The binder covers a patch of a TerB family tellurite resistance protein from a Saprospiraceae bacterium, where helices and neighbouring loops present a mix of aromatic, aliphatic, polar and charged side chains. It is an 83-residue minibinder that lays its second helix across this surface, flanked by its first and third. Every structure and binding outcome here is computed rather than measured.

Target sequence: MTQGFEALNDQEFGILKDAIAWITLIIANADGKIDERETEWAQKLTKIRSYNNPSFLNAFYEEVGKEFSDTLDGLMKNLPEDKNEATAMLSGKLEQVNAILPCLDNTVAYELYHSYKSFAKHVAKASGGFLGMMSISTEESLLMELPMIEPISIDEEE

Starting binder, the first lead: RKAELIAEYDRAFDALVAAGGDELERDLIDLELEFLVSFLEELERESGGHDHEHEEENLATTRALSRQLNPRRAAALAIVRAQ

Predicted structure:
């Protein structure tokens, strides 16, 4: 099992990996029609993240990248055409991480949770360019906070 | 365009380090990510879009750049944490 995820079985780890695709689509769907700009940007994000993070996140994103395009394609084929139904379906999928993140070491869970939020933010910014002014919609700004996922805090001496 | 990206990265990097904060490492990693993706897109534009013949070369160039930036981030964090 990938470093940091040794407590998980393959299905649990698969859910954590698939969450990257679910985040991609819940943000891309927020403006209505999903377009290739946002999914292509997300693919680049996953590739760059395989080498620009702390070592366990690099390995995690490398594993994500192996299946990412196929996972996105499969999800898009089954996604409801109604925007609100699609959001609800993807939110329900993302809620699955709530049972899994607490099984990880707290530092690992904390870093993964914030990596998810960072990923969502960068998907929402896909059309803005480097440090560009946002055209992030109100719905994207709410969804990129990932309200369906319970926050993980660092437990520094509780 | 690449020169402009680098200059913008340098300014943003210095601003984040000067501001510091509890999340400095994460903020610097996020800045690097945004910069590297933008740099990759610029390389793609220079080679005529998503040219298959240059895709691996552009990714390799971007990865090499990341290796140059990682020590800079580490050095800045060490200095800030020593204070």
């Amino acid at each position: 099992m990938t470093q940091g995820f040794e407590a998980l079985n393959d299905q649990e780890f698969g859910i954590l990996k698939d969450a990257i695709a679910w985040i991609t689509l819940i943000i891309a769907n927020a403006d209505g029609k999903i377009d290739e700009r946002e999914t292509e940007w997300a693919q680049k994000l996953t590739k760059i993240r395989s080498y620009n993070n702390p070592s366990f996140l690099n390995a995690f994103y490398e594993e994500v990248g192996k299946e990412f395009s196929d996972t996105l394609d499969g999800l898009m084929k089954n996604l409801p055409e109604d925007k609100n139904e699609a959001t609800a379906m993807l939110s329900g999928k993302l809620e699955q991480v709530n049972a899994i993140l607490p099984c990880l070491d707290n530092t690992v869970a904390y870093e993964l949770y914030h990596s998810y939020k960072s990923f969502a933010k960068h998907v929402a910014k896909a059309s803005g360019g480097f440090l560009g002014m946002m055209s992030i919609s109100t719905e994207e700004s709410l969804l990129m906070e990932l309200p369906m996922i319970e926050p993980i805090s660092i437990d520094e001496e509780e | 365009r690449k020169a402009e990206l680098i200059a913008e990265y340098d300014r943003a990097f210095d601003a984040l380090v000067a501001a510091g904060g509890d999340e400095l490492e994460r903020d610097l990693i996020d800045l690097e990510l945004e910069f590297l993706v933008s740099f990759l897109e610029e390389l793609e534009r220079e080679s005529g879009g998503h040219d298959h013949e240059h895709e691996e070369e552009n990714l390799a160039t971007t990865r090499a750049l990341s290796r140059q930036l990682n020590p800079r981030r580490a050095a800045a964090l060490a200095i800030v944490r020593a204070q």

## Position 5

Q: Is tyrosine in place of binder Leu5 expected to enhance or reduce affinity?

A: It is expected to do neither. Both side chains rest against target Phe130 from helix 1, so the ring seems to add little. Binder Val37 loses touch with target Lys44, and the current lead stays.

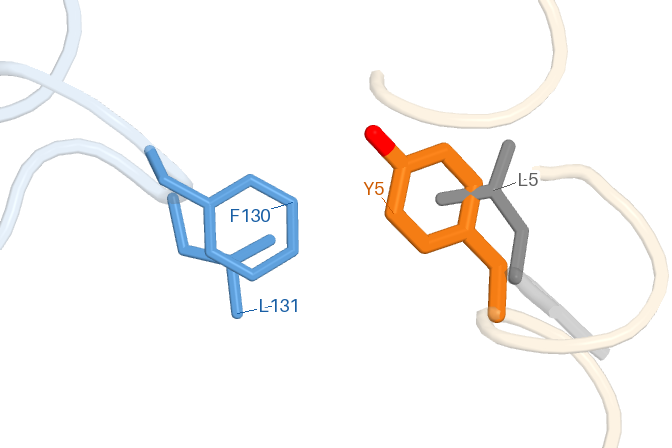
Tyrosine in place of Leu5 near target Phe130 and Leu131, with the old side chain gray, the new one orange and target residues blue. Dashes in these pictures mark polar contacts in a single prediction; the description keeps to bonds found in a majority of the models.

## Position 35

Q: Is the mutant with arginine in place of Phe35 a stronger binder?

A: No, it is predicted to be far weaker and is dropped. Binder Phe35, on helix 2, lies against target Phe130, whereas the mutant has no reliable bound arrangement. A charge probably suits this hydrophobic contact poorly.

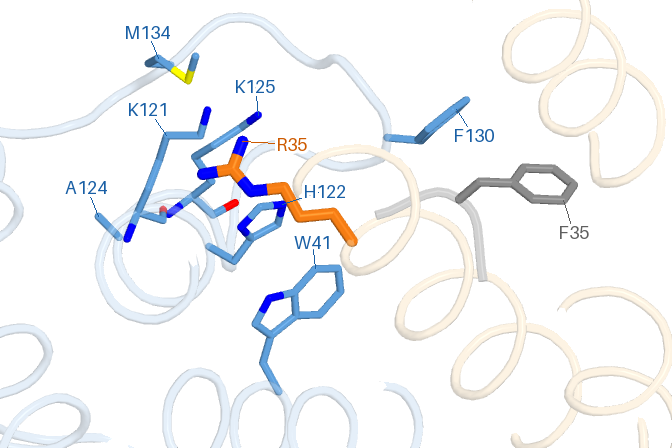
Arginine in place of Phe35, overlaid on the earlier pose near target Trp41, Lys125 and Phe130.

## Position 30

Q: Which way does tryptophan in place of Asp30 shift predicted affinity?

A: Sharply downward, so the aspartate stays. From helix 2 it hydrogen-bonds to target Ser118 and touches target His122. With tryptophan, the binder cannot be placed with confidence, perhaps because a bulky ring crowds this polar spot.

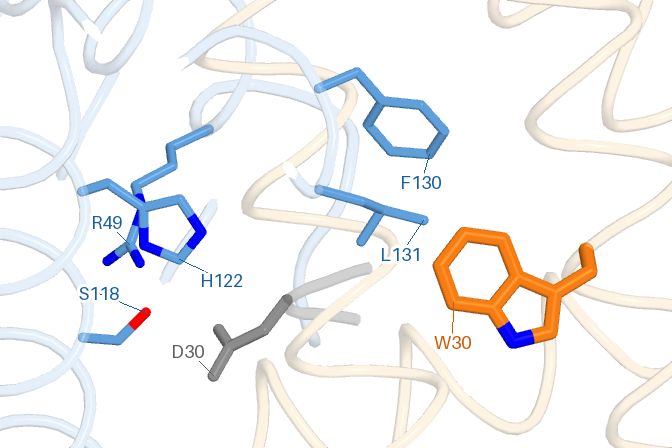
Tryptophan in place of Asp30, overlaid on the earlier pose near target Arg49, Ser118 and His122.

## Positions 26 and 38

Q: Are histidine in place of Arg26 and threonine in place of Ser38 likely to harm binding?

A: No, they are predicted to help, and this mutant becomes the current lead. Histidine keeps arginine's contact with target Tyr110 and His114, but hydrogen-bonds to target Glu111 instead of Tyr110. Further along helix 2, threonine meets target Phe130 as serine does, with an extra methyl group to offer the ring. Binder Arg73 also gains a hydrogen bond to the backbone of target Asn52. Either change could be responsible.

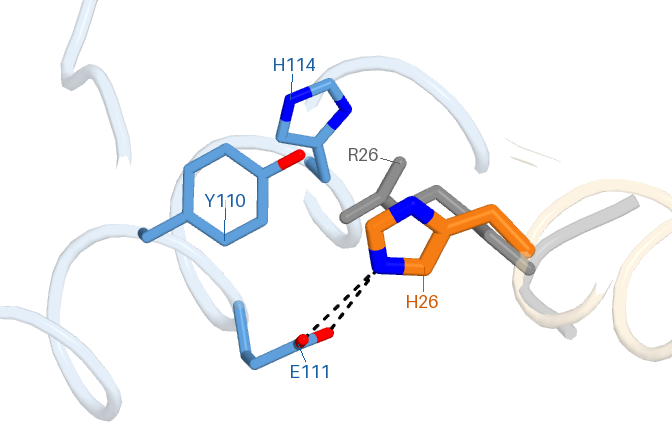
Histidine in place of Arg26, with target Tyr110, Glu111 and His114.

## Position 33

Q: In the model, does glutamine in place of Leu33 tighten or loosen the complex?

A: It tightens the modelled complex greatly and joins the current lead. Leucine, midway along helix 2, nestles among target Leu45, Ile48, Arg49 and His122. Glutamine stays against Arg49 and hydrogen-bonds to it and to target Asn52, including its backbone. The amide probably satisfies polar groups that leucine cannot.

Elsewhere, binder Glu32 gains a hydrogen bond to target Asn52 and binder Glu55 a salt bridge to target Lys47, while binder Glu23 loses its bond to target Tyr110.

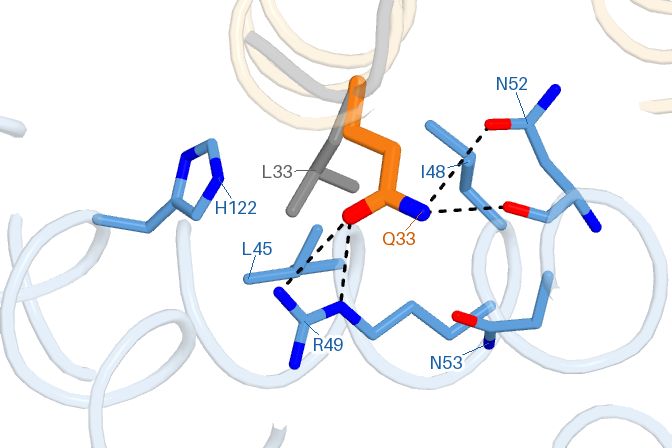
Glutamine in place of Leu33, with target Leu45, Ile48, Arg49 and Asn52.

## Position 73

Q: With glutamine in place of Arg73, is binding tightened or loosened?

A: Loosened, by the look of the prediction, so arginine stays. It only grazes target Asn52 from helix 3, and glutamine makes no lasting contact. Binder Glu34 slips off target Leu131, while binder Thr62 trades target Ile48 for Tyr51. These mixed shifts do not clearly explain the loss.

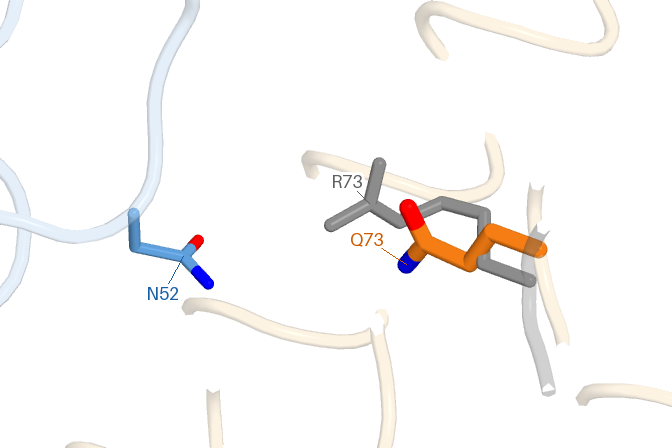
Glutamine in place of Arg73, with target Asn52.

## Positions 35 and 66

Q: Are isoleucine in place of Phe35 and alanine in place of Ser66 expected to enhance or reduce affinity?

A: They are expected to do neither, and are not kept. Isoleucine still meets target Phe130, suggesting that another hydrophobic side chain can serve here. Alanine, on helix 3, keeps serine's contact with target Tyr51 but loses its hydrogen bond to target Asn52. A salt bridge forms between binder Asp30 and target Arg49, while that between binder Glu41 and target Lys44 breaks.

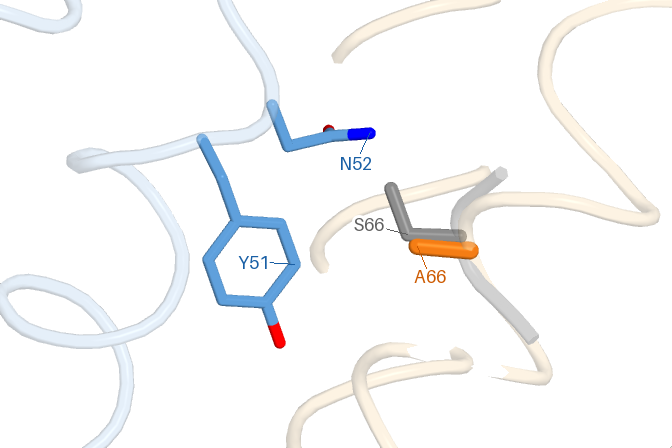
Alanine in place of Ser66, with target Tyr51 and Asn52.

## Positions 32 and 35

Q: Is the mutant with tyrosine in place of Glu32 and histidine in place of Phe35 a stronger binder?

A: No, it is predicted to be far weaker and is set aside. In the current lead, Glu32 hydrogen-bonds to target Asn52 and Phe35 leans on target Phe130. The mutant yields no trustworthy complex. Histidine may be too polar here, as arginine seems to be, but tyrosine could also be to blame.

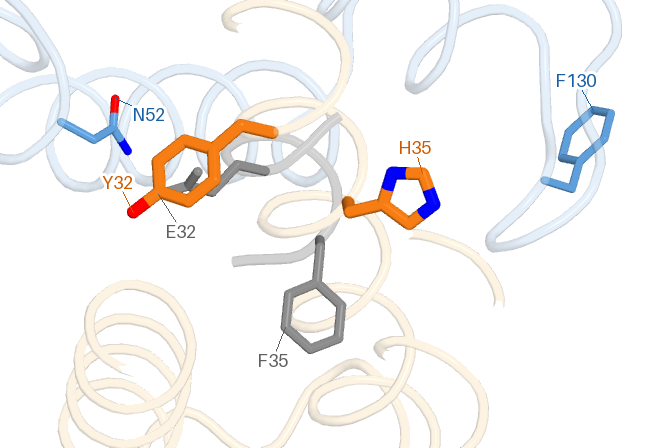
Tyrosine in place of Glu32 and histidine in place of Phe35, with target Asn52 and Phe130.

## Positions 30 and 33

Q: Which way do tyrosine in place of Asp30 and arginine in place of Gln33 shift predicted affinity?

A: Steeply downward, so the current lead stands. Its Asp30 hydrogen-bonds to target Ser118, and its Gln33 to target Arg49 and Asn52, whereas the mutant's placement is uncertain. Tyrosine may be too bulky, and arginine may repel target Arg49, but their effects cannot be separated.

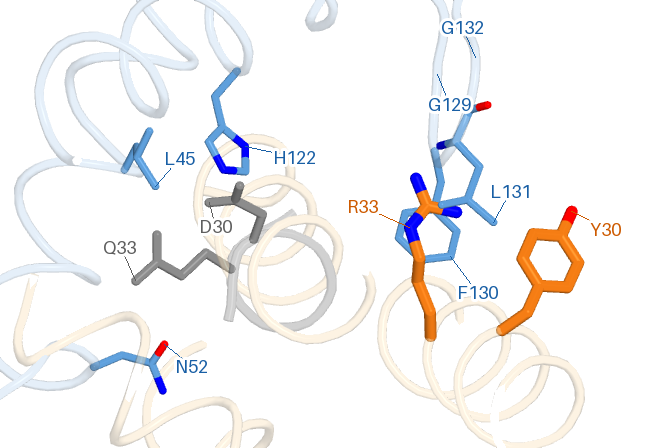
Tyrosine in place of Asp30 and arginine in place of Gln33, overlaid on the earlier pose near target Leu45, Asn52 and His122.

## Position 9

Q: Is phenylalanine in place of Tyr9 likely to harm binding?

A: No, it is predicted to be neutral, and tyrosine stays. Either ring reaches target Phe130 from helix 1, so the hydroxyl looks dispensable. Binder Glu34 loses its salt bridge to target Lys125 at no evident cost.

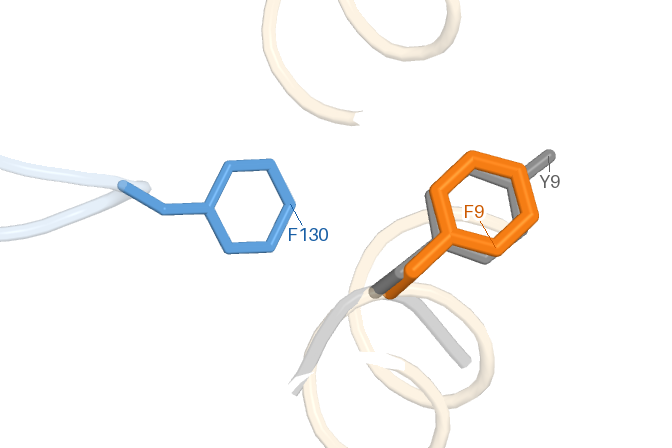
Phenylalanine in place of Tyr9, with target Phe130.

## Position 34

Q: In the model, does arginine in place of Glu34 tighten or loosen the complex?

A: It loosens the modelled complex and is dropped. From helix 2, glutamate touches target Trp41, Phe130 and Leu131, pairs with target Lys125 and hydrogen-bonds to the Leu131 backbone. Arginine keeps the aromatic contacts but bonds to the Phe130 backbone instead, and sets a positive charge against Lys125, which is probably unfavorable. Binder Asp30 also loses its bond to target Ser118.

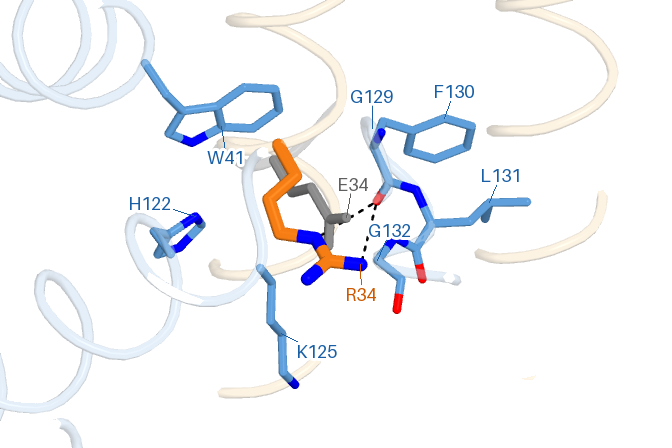
Arginine in place of Glu34, with target Trp41, Lys125, Phe130 and Leu131.

## Positions 9 and 31

Q: With serine in place of Tyr9 and threonine in place of Leu31, is binding tightened or loosened?

A: Greatly loosened, going by the prediction, so neither is kept. The original residues meet target Phe130 from helices 1 and 2, while their smaller, polar replacements make no stable contact with the target. Binder Glu34 loses Phe130 too. Together, the changes probably dismantle the hydrophobic cradle around that ring.

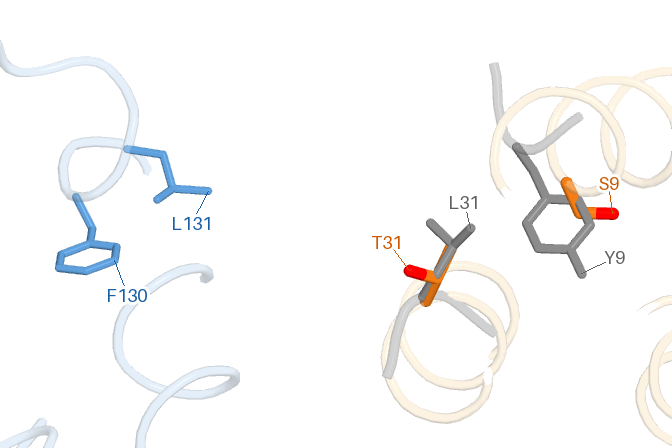
Serine in place of Tyr9 and threonine in place of Leu31, with target Phe130 and Leu131.

## Positions 32 and 41

Q: Are glycine in place of Glu32 and arginine in place of Glu41 expected to enhance or reduce affinity?

A: They are expected to reduce it, so both glutamates stay. Glycine gives up the hydrogen bond to target Asn52 and may destabilize helix 2. Arginine still touches target Trp41 and bonds to the backbone of target Ala126, but forfeits salt bridges to target Arg37 and Lys44. Either change could explain the drop.

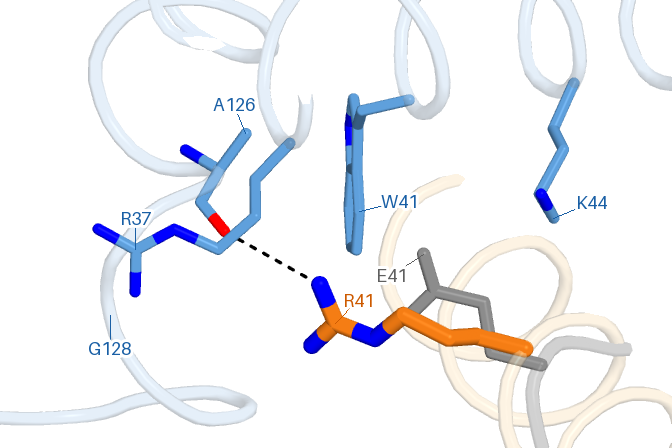
Arginine in place of Glu41, with target Arg37, Trp41, Lys44 and Ala126.

## Position 63

Q: Is the mutant with lysine in place of Arg63 a stronger binder?

A: No, it is predicted to bind about as well, and arginine stays. Both long, positive side chains lie against target Tyr51 from helix 3, apparently doing the same job.

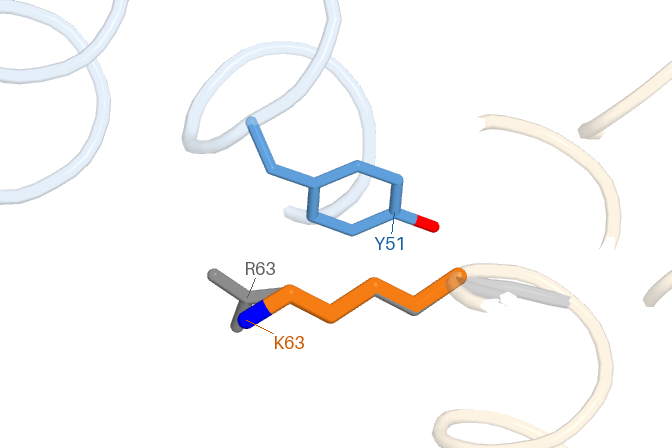
Lysine in place of Arg63, with target Tyr51.

## Position 32

Q: Which way does aspartate in place of Glu32 shift predicted affinity?

A: Neither way, so the current lead holds. The shorter acid only brushes target Asn52 where glutamate hydrogen-bonds to it, and binder Gln33 also loses a bond to that residue. These particular bonds appear dispensable.

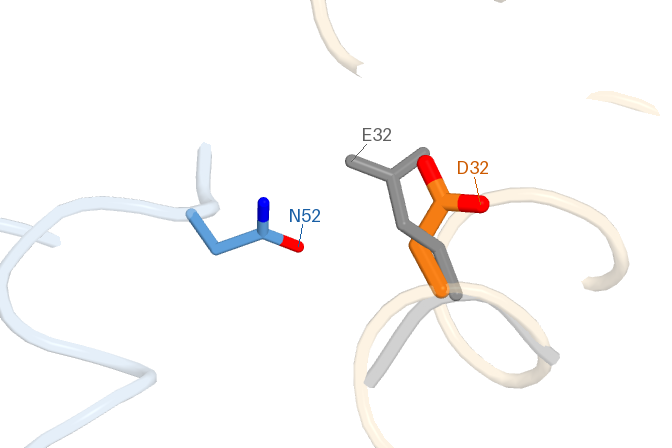
Aspartate in place of Glu32, with target Asn52.

## What this target wants

The best design carries histidine in place of Arg26, glutamine in place of Leu33 and threonine in place of Ser38, and its predicted binding is far better than the starting binder's.

Final sequence: RKAELIAEYDRAFDALVAAGGDELEHDLIDLEQEFLVTFLEELERESGGHDHEHEEENLATTRALSRQLNPRRAAALAIVRAQ

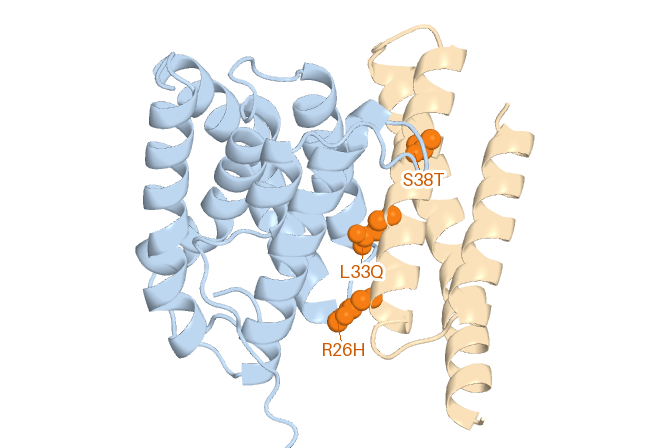
The whole final complex, with the target pale blue, the binder pale orange and the changed side chains as orange spheres.

The predictions favor a hydrophobic cradle for target Phe130, built around binder positions 9, 31 and 35. Phenylalanine at 9 is tolerated, as is isoleucine at 35 in a paired change. Mutants that put small polar or charged residues in this cradle fare badly.

Along helix 2, they favor glutamine at 33 facing target Arg49 and Asn52, a compact aspartate at 30 facing target Ser118, and glutamate at 34 beside target Lys125 and Leu131. Paired changes also support histidine at 26 with threonine at 38, and perhaps glutamate at 41 opposite target Arg37 and Lys44. On helix 3, arginine is preferred to glutamine at 73, for unclear reasons.

The things to avoid, on these predictions, are bulky rings at binder position 30, a more polar cradle for target Phe130, and new arginines on helix 2 facing the target's own positive charges.